A binder for this site faces mixed chemistry. Aromatic and aliphatic side chains, which favor burial, lie on helices and loops among serines, lysines, glutamates and backbone groups, which need water or a polar partner. The target is an AB hydrolase-1 domain-containing protein from Alphaproteobacteria, possibly a single domain of it, and the binder is a 118-residue nanobody.

Target sequence: MKKSFNFILVHGWAFDSSFWSGLKILLEKKTFCSEVTCIDLGFFLSESKKKKSLKILKDQIFVVHSLGLQWFLNKKINCELLINFFGSPNFIKFQNNQKMKKRILNKMISRFRVNPDLVLKDFYSKCGVKYSNKKINKNILLNYLIDLRDKDQEKEFMMQNFKKVSFFNKKDEIFSSSKYMLEKLRDKNHQIFFLDENEHSLPFSNPLKTLELIEKSLKL

Starting nanobody: QVQLVESGGGLVQPGGSLRLSCAASGFTFEYAHMNWYRQVPGQGLEWVTSIGSNGRINYADSVKGRFTVSRDNPKSTVSLQMNSLKPEDTGVYYCMAIYLSPEGGAHWGQGTQVTVSS

Here is the predicted structure of the unmutated complex.
């Protein structure tokens, strides 16, 4: 009998659960999928916030995007499989030109305190998307941005004994993965794949391709 | 109320051309990532092409060089020009919009039939 899994989808910085709307529809139709839960990290103020409690269940697969990996590692959860799209356990350390990337992030943080709308517009442009005007939770957005600069979760990532599959885009404008990252994060429980893509938002922009990558990960 | 209405399908000889159109309403069209999918007889759903809100275009390998997607934001339409059509292009073509919003957004049209047969 084929095993079926509960999928937990976790978006990245400045997104919400709608990031997964296309993928959720496709994934729910698969016999290997029992349930899809999309986590909302609370970056936007909403008249109706339907927060879903995270249930710790057997046979869970986590699909994380970018910052969503940081959220996952903070929860210290065991799971069947972690599928990581473009996330890093240390955002600065594992990029090309670390010193420059830290300066850029420092400037981004500084500008976000003054004019968050312009920073968000630039971020969405680099992700290849547009987002409608929304009431933001400035403090939550800022705190997670600071965490991206300062947190080192390499130890937590490497200590996990469950299977991990990571995908990175070669020309990602948000996270420029380095050869050093490959050397440090490769192990028997972690396979890394580089896509010939340049969109940071692939799980949103091409749900069918994302599903194919999930299916590949299940077979590994 | 979100609506996506495809048109332009039909019967065409191999090597012929068709132009599909998708009229959208009920959401901020310029913010949507627009997709064409097709349901091929005896197979599953297949992604054909996308045109992002940022203007980025991607094609499935099977249609590169033969199909051209475009969008007209003032008219809230997406078009798919299909040239050099092959029997394997036969299927129901769906326009699909995904966009970021607090309510979530992934919407499908009803589809338009394309048949490539001699």
């Amino acid at each position: 009998m084929k095993k079926s899994f509960n999928f937990i989808l976790v978006h990245g910085w400045a997104f919400d659960s709608s990031f997964w709307s296309g993928l959720k529809i496709l994934l729910e139709k698969k016999t290997f999928c029992s349930e899809v839960t999309c986590i909302d990290l609370g970056f936007f103020l909403s008249e109706s916030k339907k927060k879903k409690s995270l249930k710790i269940l057997k046979d869970q697969i986590f699909v994380v995007h970018s910052l969503g990996l940081q959220w996952f590692l903070n929860k210290k959860i065991n799971c069947e499989l972690l599928i990581n799209f473009f996330g890093s356990p240390n955002f600065i350390k594992f990029q090309n030109n670390q010193k420059m990337k830290k300066r850029i992030l420092n400037k981004m943080i500084s500008r976000f305190r003054v004019n968050p709308d312009l920073v968000l517009k630039d971020f969405y442009s680099k992700c290849g998307v547009k987002y409608s005007n929304k009431k933001i939770n400035k403090n939550i957005l800022l705190n997670y941005l600071i965490d991206l600069r300062d947190k080192d979760q390499e130890k937590e990532f490497m200590m996990q004994n469950f299977k991990k599959v990571s995908f990175f885009n070669k020309k990602d404008e948000i996270f420029s993965s380095s050869k050093y990252m490959l050397e440090k994060l490769r192990d028997k429980n972690h396979q890394i794949f580089f896509l010939d893509e340049n969109e940071h938002s692939l799980p949103f922009s091409n749900p069918l391709k994302t599903l194919e990558l999930i299916e590949k990960s299940l077979k590994l | 109320q979100v609506q996506l209405v495809e048109s332009g399908g039909g019967l065409v000889q191999p090597g012929g051309s068709l132009r599909l159109s998708c009229a959208a309403s009920g959401f901020t069209f310029e913010y949507a990532h627009m997709n064409w999918y097709r349901q091929v007889p005896g197979q599953g759903l297949e992604w054909v092409t996308s045109i992002g809100s940022n203007g980025r275009i991607n094609y499935a390998d099977s249609v590169k060089g033969r199909f051209t997607v475009s969008r007209d934001n003032p008219k809230s339409t997406v078009s798919l020009q299909m040239n050099s059509l092959k029997p394997e292009d036969t299927g129901v073509y769906y326009c699909m919009a995904i966009y970021l919003s607090p309510e979530g957004g992934a919407h499908w049209g009803q589809g338009t039939q394309v048949t490539v047969s001699s």

All structures and effects here are computed, and none has been confirmed by experiment. Numbering runs sequentially along each chain rather than by an antibody scheme. Each candidate is made from, and compared with, the best design so far, called the incumbent.

## Asparagine at 102

What does P102N do in CDR3? It is predicted to weaken binding. The binder's Pro102 rests against the target's Lys134. Asparagine keeps that contact and adds a hydrogen bond to the target's Ser46, while the binder's Ile98 loses touch with the target's Ser205. The new bond may not repay the loss of proline's backbone rigidity.

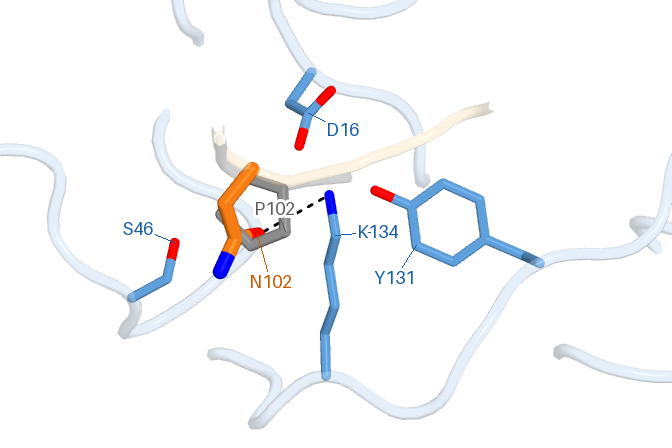
P102N, with the old side chain in gray, the new one in orange, and the target's Asp16, Ser46, Tyr131 and Lys134 in blue. These views use one predicted model apiece and draw its polar contacts as dashes; the discussion ignores those that don't recur across predictions.

## Proline at 100, glycine at 102

How does L100P+P102G fare? This CDR3 pair is computed to be strongly unfavorable. The binder's Leu100 normally sits in a hydrophobic pocket formed by the target's Phe15, Phe19, Val129, Tyr131 and Phe204, and the candidate has no reliable docked position. Both substitutions alter the loop's backbone preferences, and their effects cannot be separated.

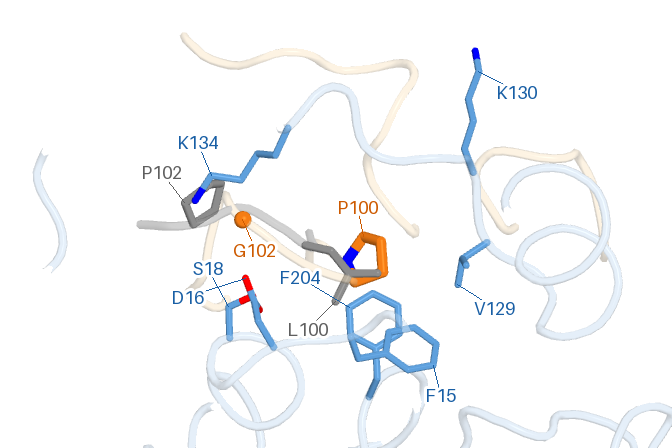
L100P+P102G near the target's Phe15, Val129, Lys134 and Phe204.

## Arginine at 33

Does H33R help in CDR1? It is predicted to destabilize the complex. The binder's His33 lies against the target's Phe204 and Ser205 and hydrogen-bonds to the Ser205 backbone. Arginine retains all this and adds a salt bridge to the target's Glu199, so the contacts do not explain the decline. A long, flexible, charged chain may be costlier to confine than a compact ring.

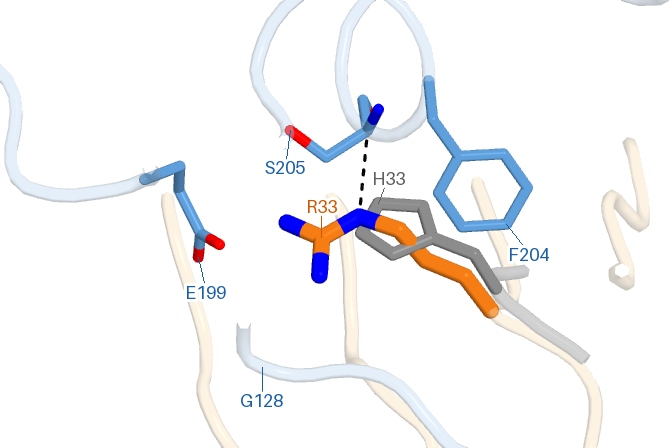
H33R with the target's Glu199, Phe204 and Ser205.

## Serine at 105

What follows from G105S in CDR3? The candidate is expected to be a much weaker binder. The binder's Gly105 only grazes the target's Ser21, yet with serine the complex cannot be modelled with confidence. The loop may need a backbone conformation, or a tight clearance, that only glycine allows.

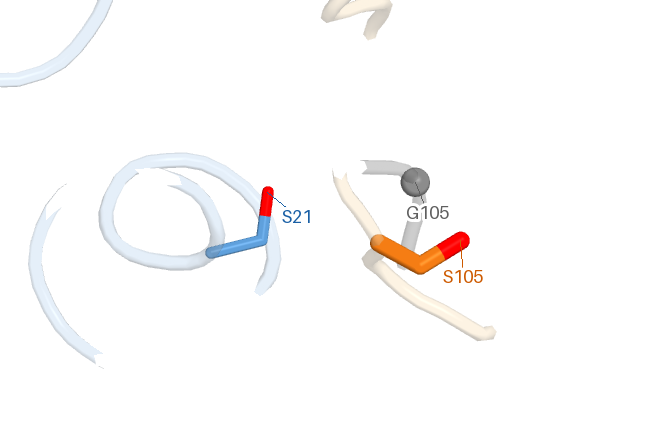
G105S beside the target's Ser21.

## Glutamate at 104

And G104E, one position earlier? It is predicted to weaken binding sharply. The binder's Gly104 just brushes the target's Ser18 and Ser21. Glutamate makes a backbone hydrogen bond to Ser21, and the binder's Ile98 leaves the target's Ser205. These small shifts hardly account for the drop, which again suggests a role for glycine in shaping the loop.

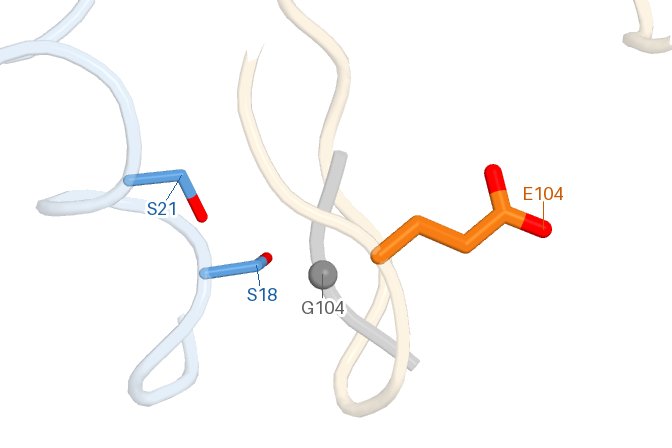
G104E near the target's Ser18 and Ser21.

## Serine at 33

What is the effect of H33S in CDR1? It is computed to be highly unfavorable, and no dependable binding arrangement emerges. Serine can form hydrogen bonds, but it is probably too short to cover the target's Phe204 and Ser205 as histidine does.

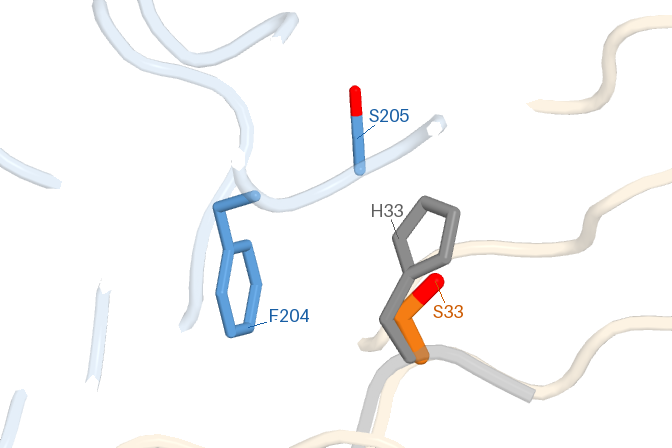
H33S with the target's Phe204 and Ser205.

## Histidine at 100

How does L100H compare with the incumbent? This CDR3 substitution is predicted to destabilize the complex severely. Leucine's fit among the target's aromatic rings gives way to an uncertain placement of the binder. Histidine has bulk, but its flat, polar ring is likely a poor match for a greasy pocket.

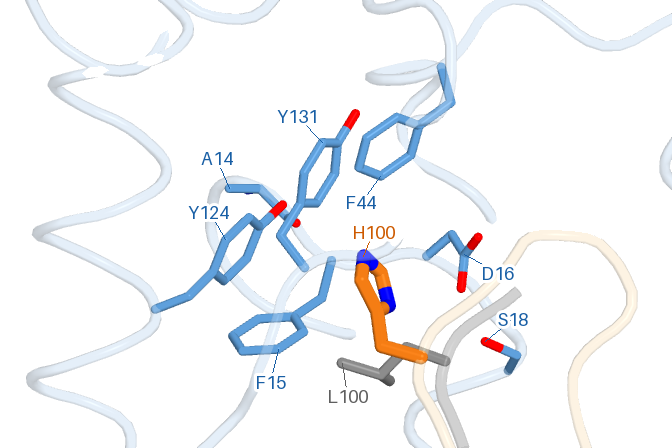
L100H near the target's Phe15, Asp16, Tyr124 and Tyr131.

## Aspartate at 102

What does P102D bring to CDR3? A weaker binder is expected. Aspartate replaces proline's packing on the target's Lys134 with a salt bridge, but it also comes close to the target's negatively charged Asp16. Repulsion may offset the attraction and, as with asparagine, proline's restraint on the loop is gone.

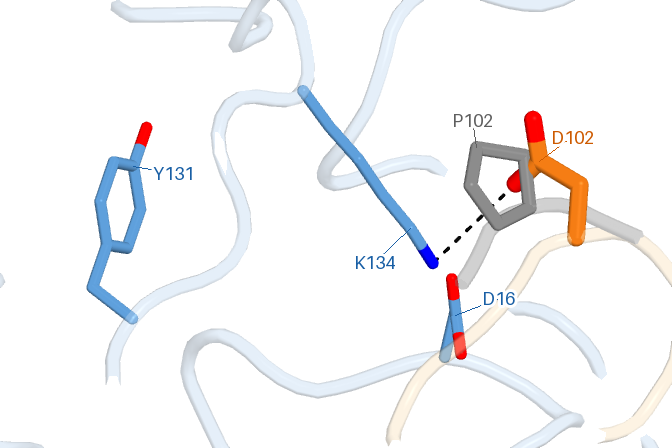
P102D with the target's Asp16, Tyr131 and Lys134.

## Valine at 99

What happens with Y99V in CDR3? The computed effect is strongly unfavorable. The binder's Tyr99 has only glancing contact with the target's Phe204, and valine has equally little with the target's Ser18. The binder's Ile98 also parts from the target's Ser205. Direct contacts explain little here, and tyrosine may instead support the loop's shape.

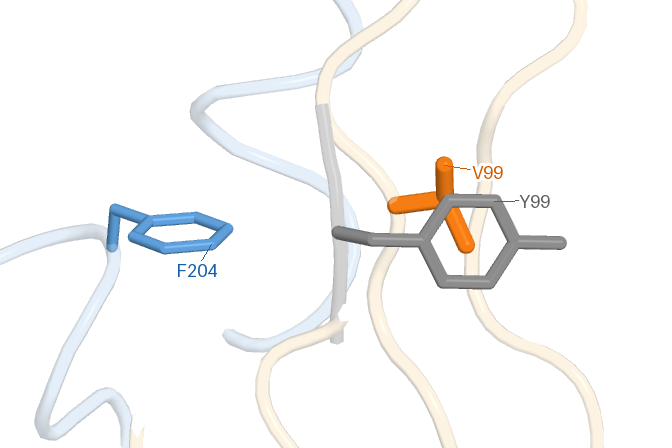
Y99V near the target's Phe204.

## Tyrosine at 54, serine at 58

How does N54Y+N58S fare in CDR2? The pair is predicted to strengthen binding and becomes the incumbent. The binder's Asn54 reaches only the target's Gly128, whereas tyrosine spreads over Ser125, Gly128, Val129 and Lys130, where a helix runs into a loop. Position 58 goes from faint contact with the target's Glu199 to no persistent contact, and the binder's Leu100 gains a backbone-to-backbone hydrogen bond with the target's Ser132. The ring's wider coverage is a plausible cause, although neither substitution is tested alone.

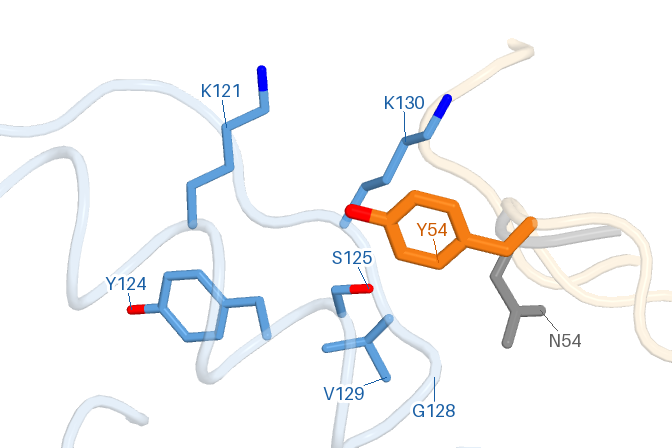
N54Y with the target's Ser125, Gly128, Val129 and Lys130.

## Serine at 100, glycine at 101

What does L100S+S101G do to the new incumbent? It is predicted to weaken binding greatly, and the model finds no trustworthy complex. In this incumbent the binder's Ser101 only skims the target's Ser18, Ser132 and Lys134, while Leu100 fills the pocket. A small polar residue should fill it poorly, but added flexibility from glycine could also contribute.

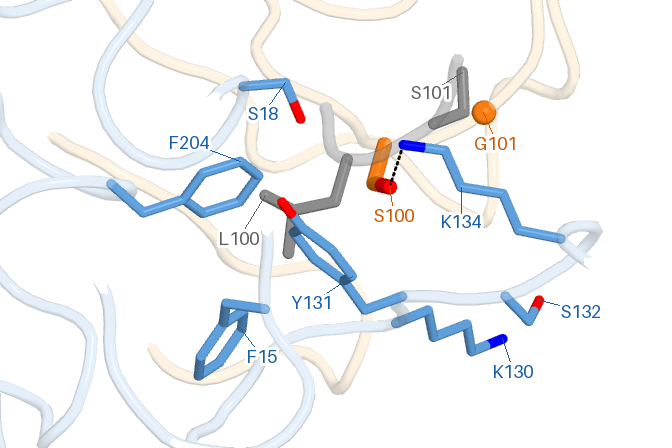
L100S+S101G near the target's Phe15, Tyr131, Ser132 and Phe204.

## Alanine at 100

What about L100A alone? It is expected to give a far weaker binder. Alanine still touches the target's Tyr131 but loses Phe15, Phe19, Val129 and Phe204, along with the backbone bond to Ser132. Taken with histidine, this suggests that the pocket needs both nonpolar character and enough volume.

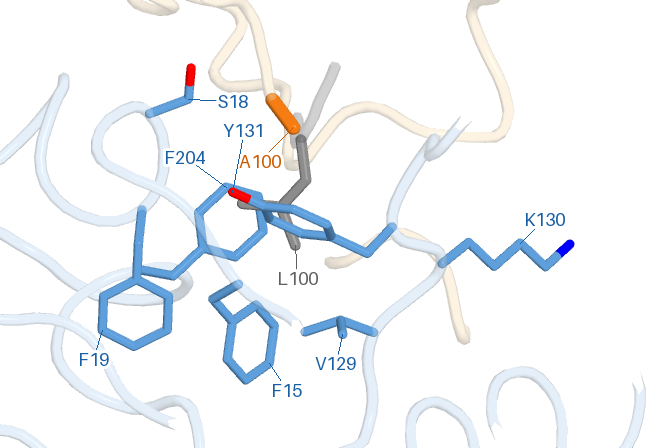
L100A with the target's Phe15, Phe19, Val129, Tyr131 and Phe204.

## Glycine at 54, isoleucine at 99

How does Y54G+Y99I, spanning CDR2 and CDR3, perform? It is computed to be unfavorable. Glycine keeps only a light touch on the target's Gly128 to Lys130, and isoleucine trades tyrosine's marginal contact with Phe204 for one with Ser18. The binder's Arg56 switches its salt bridge from the target's Glu199 to Glu173, settles against Gly128 and hydrogen-bonds to the Lys126 backbone, while the binder's Ile98 loses Ser205. Removing either aromatic ring could explain the decline.

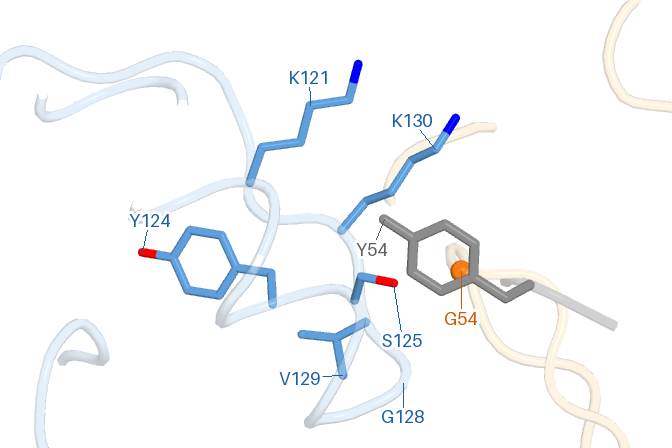
Y54G with the target's Ser125, Gly128, Val129 and Lys130.

## Valine at 33

What is the outcome of H33V in CDR1? The complex is predicted to be destabilized. Valine holds on to the target's Phe204 but not Ser205. In CDR3, Ile98 also loses the target's Ser205, Leu100 its bond to Ser132, and Pro102 its contact with Lys134. With arginine and serine also unfavorable, histidine's particular size and shape seem to suit this spot.

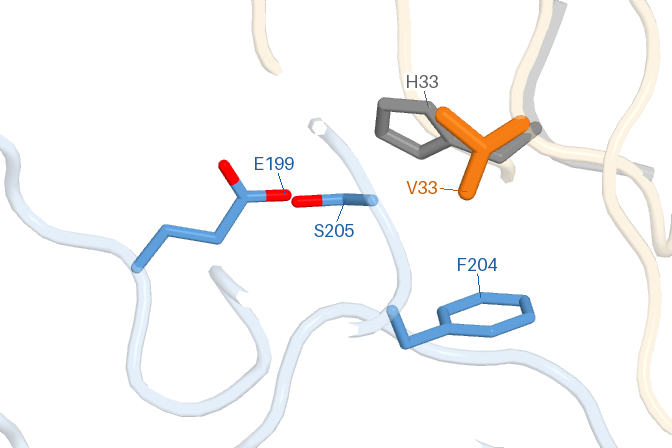
H33V with the target's Glu199, Phe204 and Ser205.

## Arginine at 53, glycine at 98

What comes of S53R+I98G, in CDR2 and CDR3? A large loss of binding strength is predicted, with no well-defined docking. The binder's Ser53 normally touches the target's Lys130 and hydrogen-bonds to its backbone, while Ile98 covers the target's Phe204, Ser205 and Pro207. Arginine brings bulk and positive charge near a lysine, and glycine removes a hydrophobic side chain. Either could be responsible.

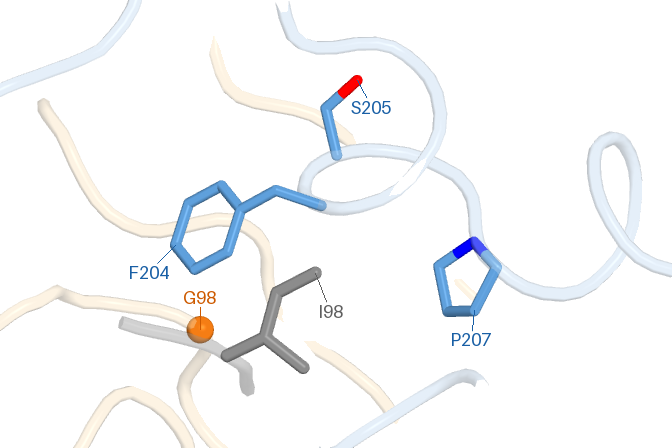
I98G near the target's Phe204, Ser205 and Pro207.

## Tryptophan at 54

What does Y54W do in CDR2? It is predicted to stabilize the complex, and it is carried forward. Tryptophan covers the same target residues as tyrosine and adds a hydrogen bond to the Val129 backbone. A broad ring with an NH donor plausibly suits a surface with accessible carbonyls. The same CDR3 contacts disappear as with H33V, so their loss alone does not decide an outcome.

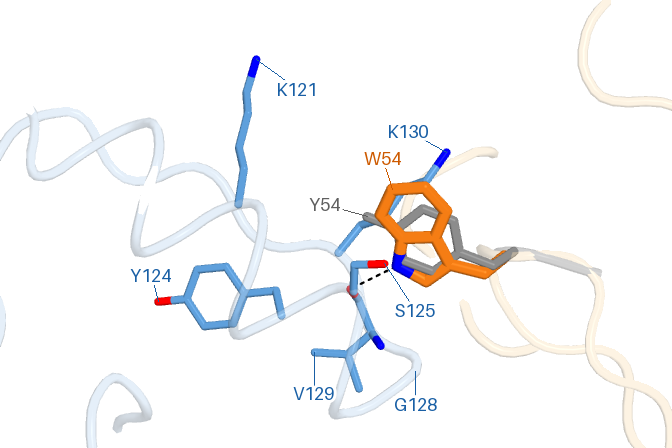
Y54W with the target's Ser125, Gly128, Val129 and Lys130.

## Valine at 98

How does I98V fare in CDR3? It is expected to yield a stronger binder, and it replaces the incumbent. Valine keeps isoleucine's contact with the target's Phe204 and gives up Pro207. Meanwhile the binder's Asn35 gains a hydrogen bond to the target's Ser205 backbone, its Tyr37 gains one to Asn206, and its Arg56 gains a salt bridge to Glu173. The shorter side chain may let these polar groups seat better.

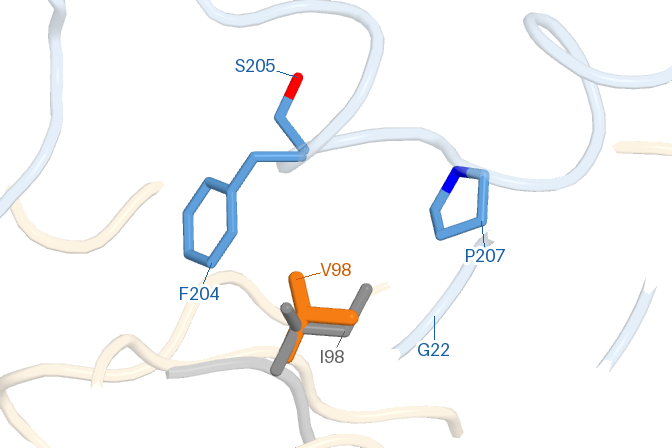
I98V with the target's Gly22, Phe204, Ser205 and Pro207.

## What the target asks of a binder

The best design carries N54W+N58S+I98V. It is predicted to bind much more strongly than the starting nanobody, and its interface is modelled with confidence.

Final nanobody: QVQLVESGGGLVQPGGSLRLSCAASGFTFEYAHMNWYRQVPGQGLEWVTSIGSWGRISYADSVKGRFTVSRDNPKSTVSLQMNSLKPEDTGVYYCMAVYLSPEGGAHWGQGTQVTVSS

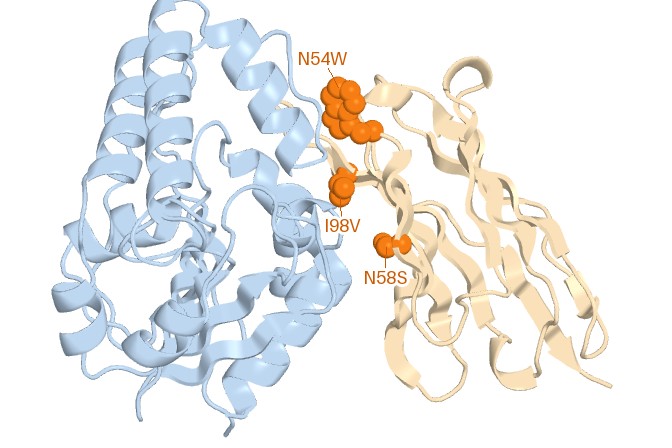
The final complex, with the target in pale blue, the binder in pale orange, and side chains that differ from the start as orange spheres.

The predictions favor three anchors on the binder: leucine at 100 in the target's aromatic pocket, histidine at 33 against Phe204 and Ser205, and a large aromatic at 54 over Ser125 and Gly128 to Lys130, preferably tryptophan with its hydrogen bond. At 98 they favor a compact hydrophobic residue, valine over isoleucine.

Around these, the modelled interface uses the binder's Tyr31 and Ser53 along the target's Lys130 loop, and its Arg56 against Glu173 and Glu199. The binder's Asn35, Tyr37, Leu45, Trp47 and Met96 meet the target from Ser205 to Leu208. None of these is varied alone, so their individual worth is uncertain.

The predictions also favor keeping Tyr99, Pro102, Gly104 and Gly105, which probably shape CDR3 despite modest contact with the target. They disfavor small or polar residues at 100, an acidic residue at 102 near the target's Asp16, and giving up a well-fitting or loop-shaping residue merely to gain a hydrogen bond or salt bridge.